Editing a minibinder against an actinomycete nitroreductase

This site on an actinomycete nitroreductase poses a mixed chemical problem. Nonpolar side chains lie among charged residues and exposed backbone, so a binder must cover greasy surface while finding partners for the polar groups it takes out of water.

Target sequence: MKRIRRKGGGKLMGMNALVLTTTGRKSGEPRESPVGWFPGQDGSWIIVASAAGAAKNPAWYYNLSAHPDKAQVQIGSRKVDVVAEQLHGEERIGAWRQITTAAPRFAQYQVKTDRELPIIRLIPRSPD

Starting binder, 64 residues: QPNPRFPDPNDTMIAEFLRKLKKTGKKFSEAEKLALFKKYAKIHGFKRLPPSLEKRFKAAVKAQ

Structure prediction before any mutation:
Amino acid sequence: MKRIRRKGGGKLMGMNALVLTTTGRKSGEPRESPVGWFPGQDGSWIIVASAAGAAKNPAWYYNLSAHPDKAQVQIGSRKVDVVAEQLHGEERIGAWRQITTAAPRFAQYQVKTDRELPIIRLIPRSPD
Amino acid sequence: QPNPRFPDPNDTMIAEFLRKLKKTGKKFSEAEKLALFKKYAKIHGFKRLPPSLEKRFKAAVKAQ
């Protein structure tokens, strides 16, 4: 994670990466995870709960599901509060095509598991 | 106001598919629905339809 916060951001397994801070589902404590990202619309980030094709979703997915409006991304020195939404239907189909075109290994992750890999959009929050 | 939990993506995929079929106005047998769903699942990234997903799909068809 230190590398992701330095030099305006970094890479994770050859992908652009961010530090995702979620709110623990039960504890309420902040939890940090390195996550690869893809560009979304209007300055949003797209992330995939792939866990390299493991049978279970990563912990941060459940934390976002419980507290979708209590999350933050950090890329380099830039920290942005975000709201998470899960993509469905045509929106998910489009995102999946973008993801597998940019990072073909995600198609192999999907083959490893019966769960459809969740695709999450992280939307910058407006100040209140 | 509490946020809803993220729905299970497999359940959402099945529901969206069945809604698309209903919009066609055509009647399909259960076997035809399954064959079309296998093609739809490939668009979502499943090279082969997992047996657990097929079972869930068949249950959803019967619940219509």
């Amino acid at each position: 994670m230190k590398r992701i916060r330095r030099k305006g951001g970094g890479k994770l397994m050859g992908m652009n990466a961010l530090v995702l801070t979620t709110t623990g589902r039960k504890s309420g404590e902040p939890r940090e995870s390195p996550v690869g990202w893809f560009p979304g619309q209007d300055g949003s980030w797209i992330i995939v709960a792939s866990a390299a094709g493991a049978a279970k979703n990563p912990a941060w997915y459940y934390n976002l599901s419980a507290h979708p409006d209590k999350a933050q991304v950090q890329i380099g020195s830039r920290k942005v509060d975000v709201v998470a939404e899960q993509l469905h239907g045509e929106e998910r189909i489009g995102a999946w095509r973008q993801i597998t075109t940019a990072a073909p290994r995600f198609a192999q992750y999907q083959v490893k598991t019966d769960r459809e890999l969740p695709i999450i959009r992280l939307i910058p929050r407006s100040p209140d | 106001q509490p946020n809803p939990r993220f729905p299970d993506p497999n359940d959402t995929m099945i529901a969206e598919f069945l809604r698309k079929l209903k919009k066609t106005g055509k009647k399909f047998s259960e076997a035809e629905k399954l064959a079309l769903f296998k093609k739809y699942a490939k668009i979502h990234g499943f090279k082969r339809l997992p047996p657990s997903l097929e079972k869930r799909f068949k249950a959803a068809v019967k619940a219509q």

All structures here are modelled, and the binding effects are predicted from them rather than measured.

At the start, binder F6, in the opening loop, nestles among target Y61, L64 and I120. Binder helices 1 and 2 meet target H88, E90 and I93, and binder F46, in a later loop, lies against target Q110 and D114 to E116. Each step edits the incumbent, the best binder so far, and its edits carry forward only if the variant replaces it.

Step 1. Are T12D and H44R deleterious to predicted binding?

Result: No, they are advantageous, and the variant becomes the incumbent. On binder helix 1, D12 hydrogen-bonds to target H88, where threonine only packed. On helix 2, R44 turns a hydrogen bond with target E116 into a salt bridge, though it loses a backbone hydrogen bond to target R92 and brings like charges close. The new pairings probably outweigh that cost.

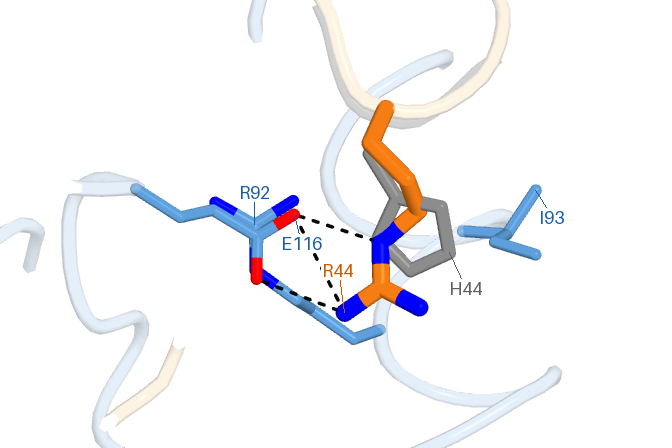
H44R beside target R92, I93 and E116, with the old side chain gray, the new one orange and target residues blue. The close-ups each come from a single predicted structure, whose polar contacts are dashed; the text counts only contacts that most of the models share.

Step 2. How does the D12S, E16H variant stack up against the incumbent?

Result: Far behind it in predicted binding. Binder S12 still hydrogen-bonds to target H88, and H16 replaces a like-charge approach to target E90 with a hydrogen bond. Elsewhere, binder S52 loses its bond to target D114, but the contacts hardly explain so large a drop.

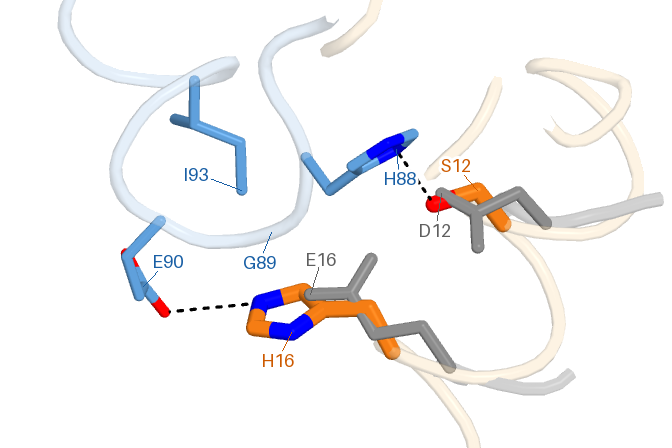
E16H and D12S with target H88, G89, E90 and I93.

Step 3. Do D12T, I43K, R44E and A63K improve or worsen binding?

Result: They are predicted to worsen it greatly, and no reliable pose emerges. Binder I43 had rested on target I93, and R44 had paired with target E116, which a glutamate would plausibly repel.

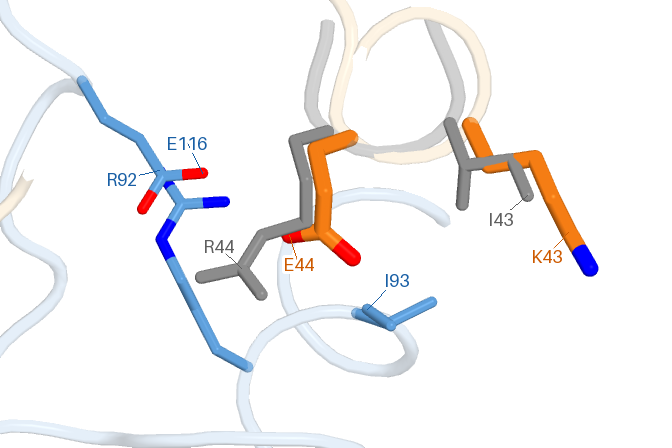
R44E and I43K laid onto the earlier pose, near target R92, I93 and E116.

Step 4. Is D12S with K20L deleterious to binding?

Result: Yes, predicted binding is weaker. Binder S12 keeps the hydrogen bond to target H88, but leucine cannot replace the salt bridge from K20, on helix 1, to target E90. That loss is the likelier cause.

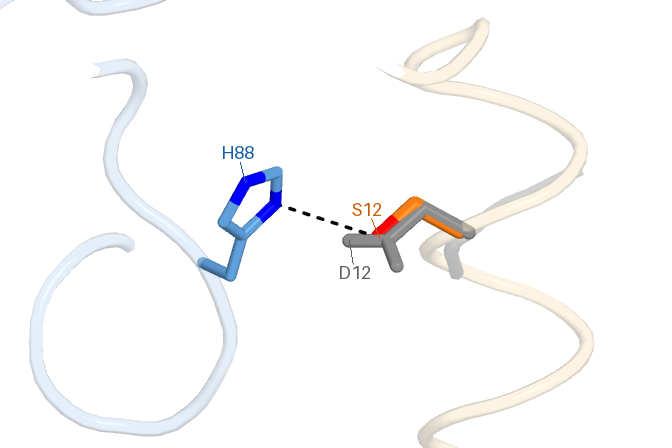
D12S beside target H88.

Step 5. How does the E16N, Y40V variant compare with the incumbent?

Result: Its computed binding is far behind. The shorter side chains lose touch with target G89 and I93 respectively, and binder P7 and D12 both let go of target H88, suggesting that the disturbance spreads.

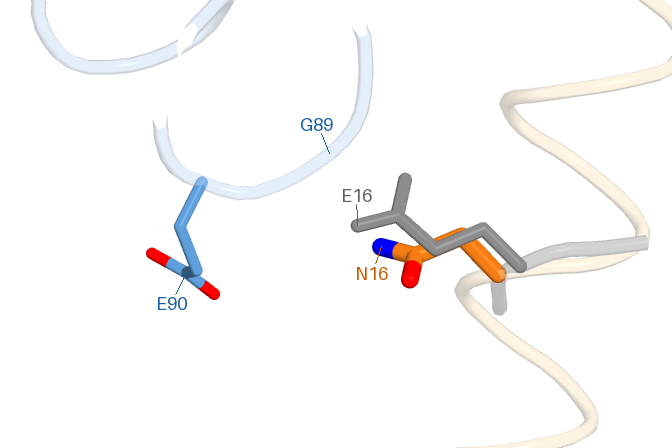
E16N beside target G89 and E90.

Step 6. Can you tell whether F6I with F46Q improves or worsens binding?

Result: It sharply worsens predicted binding, leaving the binder's placement uncertain. Both loop phenylalanines had spread broad rings against the target, a fit that branched isoleucine and polar glutamine may not reproduce.

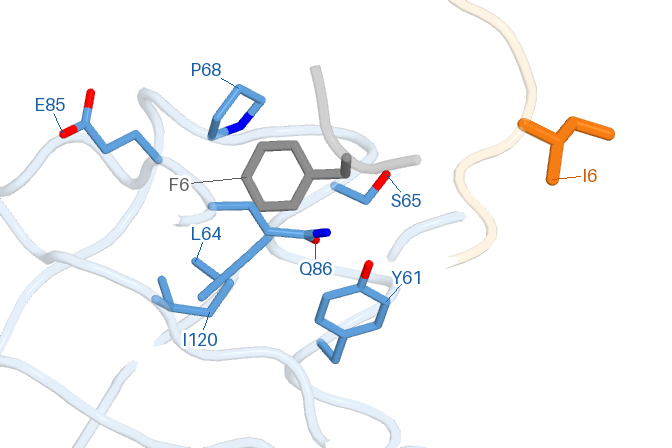
F6I laid onto the earlier pose, among target Y61, L64, P68 and I120.

Step 7. Are R5Y, F6Y, E16N and G45F deleterious?

Result: Yes, severely so in the prediction, with no trustworthy pose. Binder R5 and G45 had only grazed the target. Rings there, or a hydroxyl in the niche of binder F6, could crowd the interface.

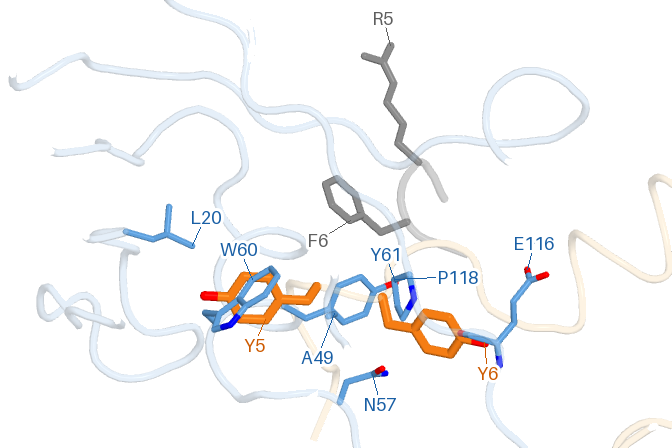
F6Y and R5Y laid onto the earlier pose, with target W60, Y61, E116 and P118.

Step 8. Where does the P9R, F46M variant stand against the incumbent?

Result: Far behind on predicted binding, with its pose unresolved. Binder P9, starting helix 1, had touched target E116 and P118, while F46 also met E116. Flexible chains may fit there less well than rings.

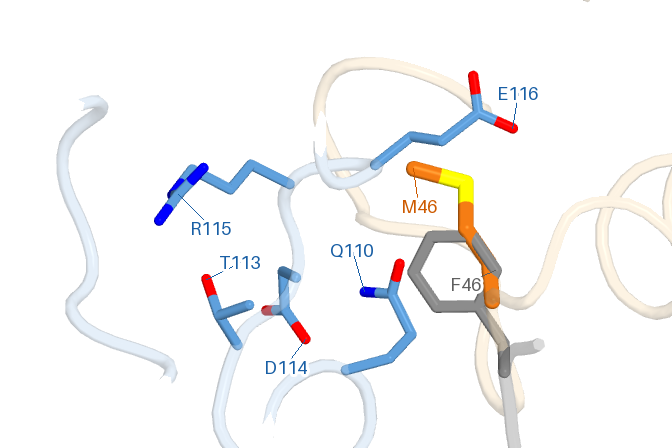
F46M with target Q110 and T113 to E116.

Step 9. Do P7Q and N10S improve or worsen binding?

Result: They worsen modelled binding greatly. Binder Q7 retains the backbone hydrogen bond to target Q86 but loses proline's contact with target H88. Serine seems too short to make the bonds from binder N10 to the backbone of target D114 and E116.

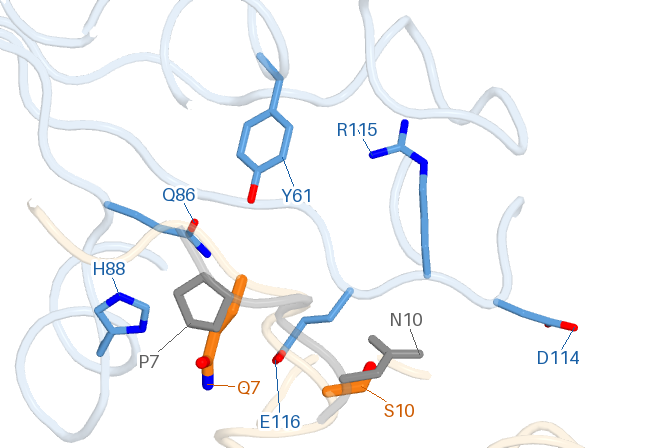
P7Q and N10S with target Q86, H88, D114 and E116.

Step 10. Do N3T, N10Q, R44E and F46K harm binding?

Result: Yes, the predicted harm is large, and no dependable pose is found. Binder N3 and N10 had hydrogen-bonded to target backbone, R44 supplied a salt bridge and F46 a packing face, so blame cannot be assigned.

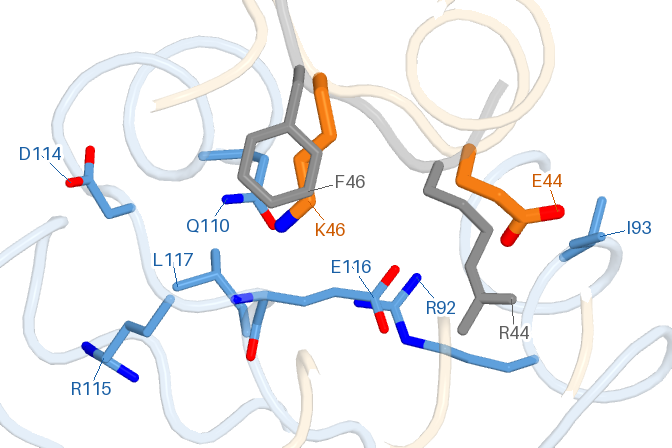
R44E and F46K laid onto the earlier pose, near target R92, Q110 and E116.

Step 11. How does the P4L, R5K, M13L, E16S variant stack up?

Result: Ahead on predicted binding, so it becomes the incumbent. Binder L4 reaches target R25, S65 and A66, where proline had no lasting contact. Binder K5 and F6 gain backbone hydrogen bonds with target S65 as N3 loses its bond there. On helix 1, L13 settles against target E116, and S16 removes a negative charge near target E90. Closer packing and less repulsion may both contribute.

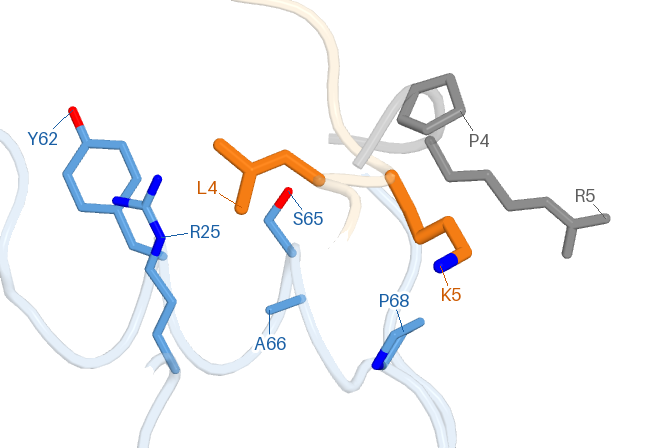
R5K and P4L near target R25, S65, A66 and P68, with the old binder laid onto the new pose.

Step 12. Do F6S, Y40I, F46L and S52N improve or worsen binding?

Result: Predicted binding is much worse, and the pose is in doubt. These edits strip away aromatic packing, including that of binder Y40 on target I93, probably leaving too little surface in contact.

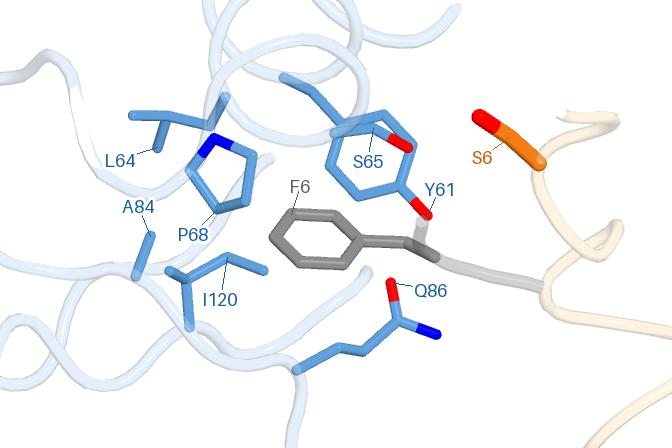
F6S laid onto the earlier pose, among target Y61, L64 and I120.

Step 13. Are K5N, P7H, F46T and P50R deleterious?

Result: Yes, computed binding falls steeply, with no settled placement. Binder P7 and P50 had rested on target H88 and D114 respectively. Losing these prolines and the F46 ring may loosen both contacting loops.

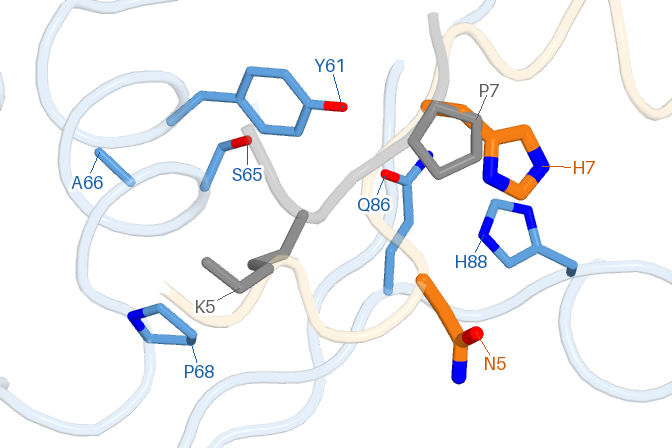
P7H and K5N with target Y61, S65, Q86 and H88.

Step 14. How does the P2K, N3D, D8N, A41I variant fare against the incumbent?

Result: It is ahead in predicted binding and takes over as incumbent. Binder position 2 gives up its packing against target R25, while D3 forms a salt bridge with that arginine. Binder N8 and I41 make no lasting contact, so the bridge is a plausible explanation, though it is not tested alone.

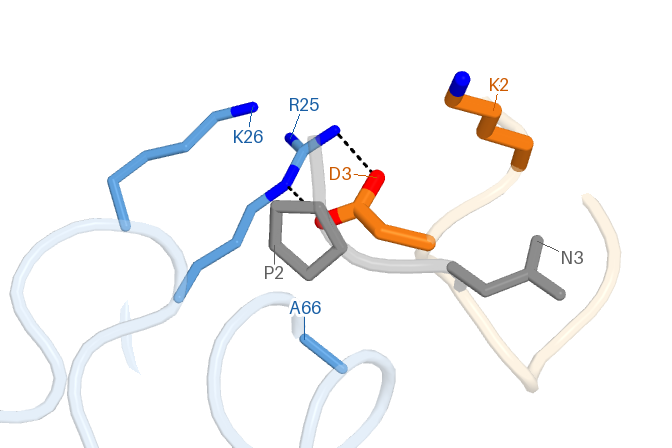
N3D and P2K near target R25, K26 and A66.

Step 15. Can you tell whether K5Y, F6Y, K20Y and K47I improve or worsen binding?

Result: They worsen it greatly in the model, which offers no reliable pose. Tyrosine cannot keep the salt bridge from binder K20 to target E90, and a hydroxyl at binder position 6 is again suspect.

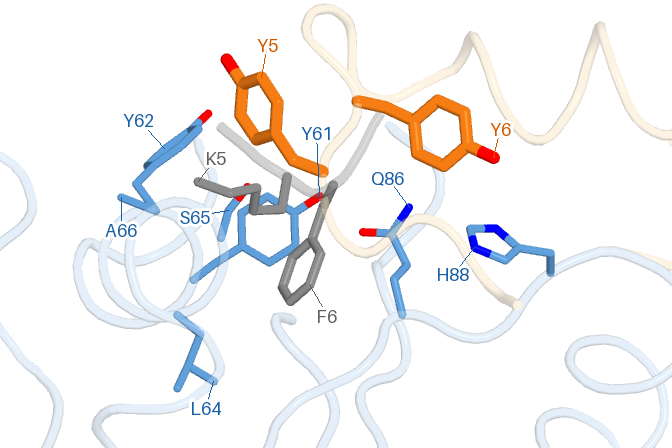
F6Y and K5Y laid onto the earlier pose, near target Y61, S65 and Q86.

Step 16. Are F6N, R44E, R48M and S52N deleterious?

Result: Yes, predicted binding is far weaker and the placement unclear. Likely contributors are a small polar residue facing target L64 and I120, and a negative charge facing target E116.

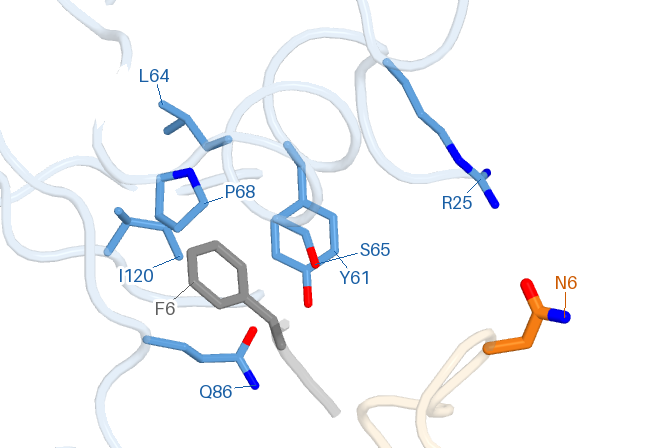
F6N laid onto the earlier pose, among target Y61, L64 and I120.

Step 17. How does the L4F, R44L variant compare?

Result: Far behind on expected binding, without a convincing pose. Leucine cannot form the salt bridge to target E116, and phenylalanine may be too bulky where binder L4 met target R25, S65 and A66.

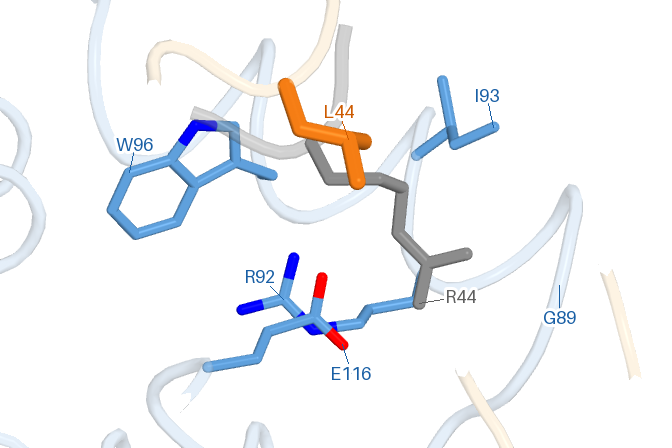
R44L laid onto the earlier pose, near target R92, I93, W96 and E116.

The best design is the incumbent from step 14, carrying the edits of steps 1, 11 and 14. Its interface is modelled with confidence, and its predicted binding is far better than the starting binder's.

Final sequence: QKDLKFPNPNDDLIASFLRKLKKTGKKFSEAEKLALFKKYIKIRGFKRLPPSLEKRFKAAVKAQ

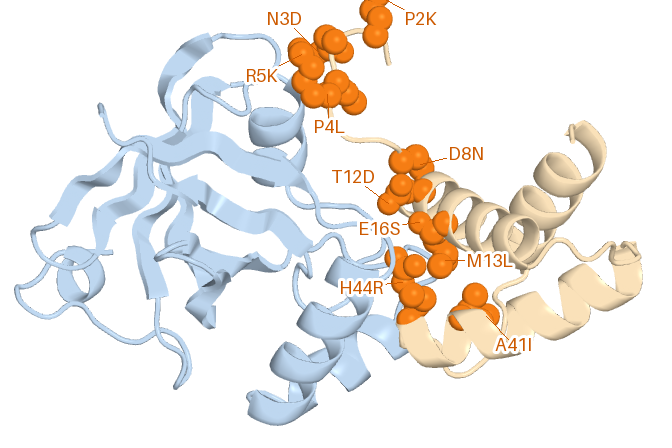
The final complex, with the target pale blue, the binder pale orange and side chains that differ from the start as orange spheres.

What does this target want? Edits always came in groups, so preferences at single positions are inferences. The predictions favor phenylalanine at binder position 6, against target Y61, L64 and I120, and at position 46, against target Q110 and D114 to E116. They favor an opening loop with leucine at 4 and backbone bonds to target S65, followed by prolines at 7 and 9, asparagine at 10 to reach target backbone, and leucine at 13.

Around that packing, they favor complementary partners: binder D3 for target R25, binder D12 for target H88, binder K20 for target E90 and binder R44 for target E116. They disfavor combinations that replace either phenylalanine, even conservatively, shorten binder N10 or Y40, or remove the positive charge at binder position 20 or 44.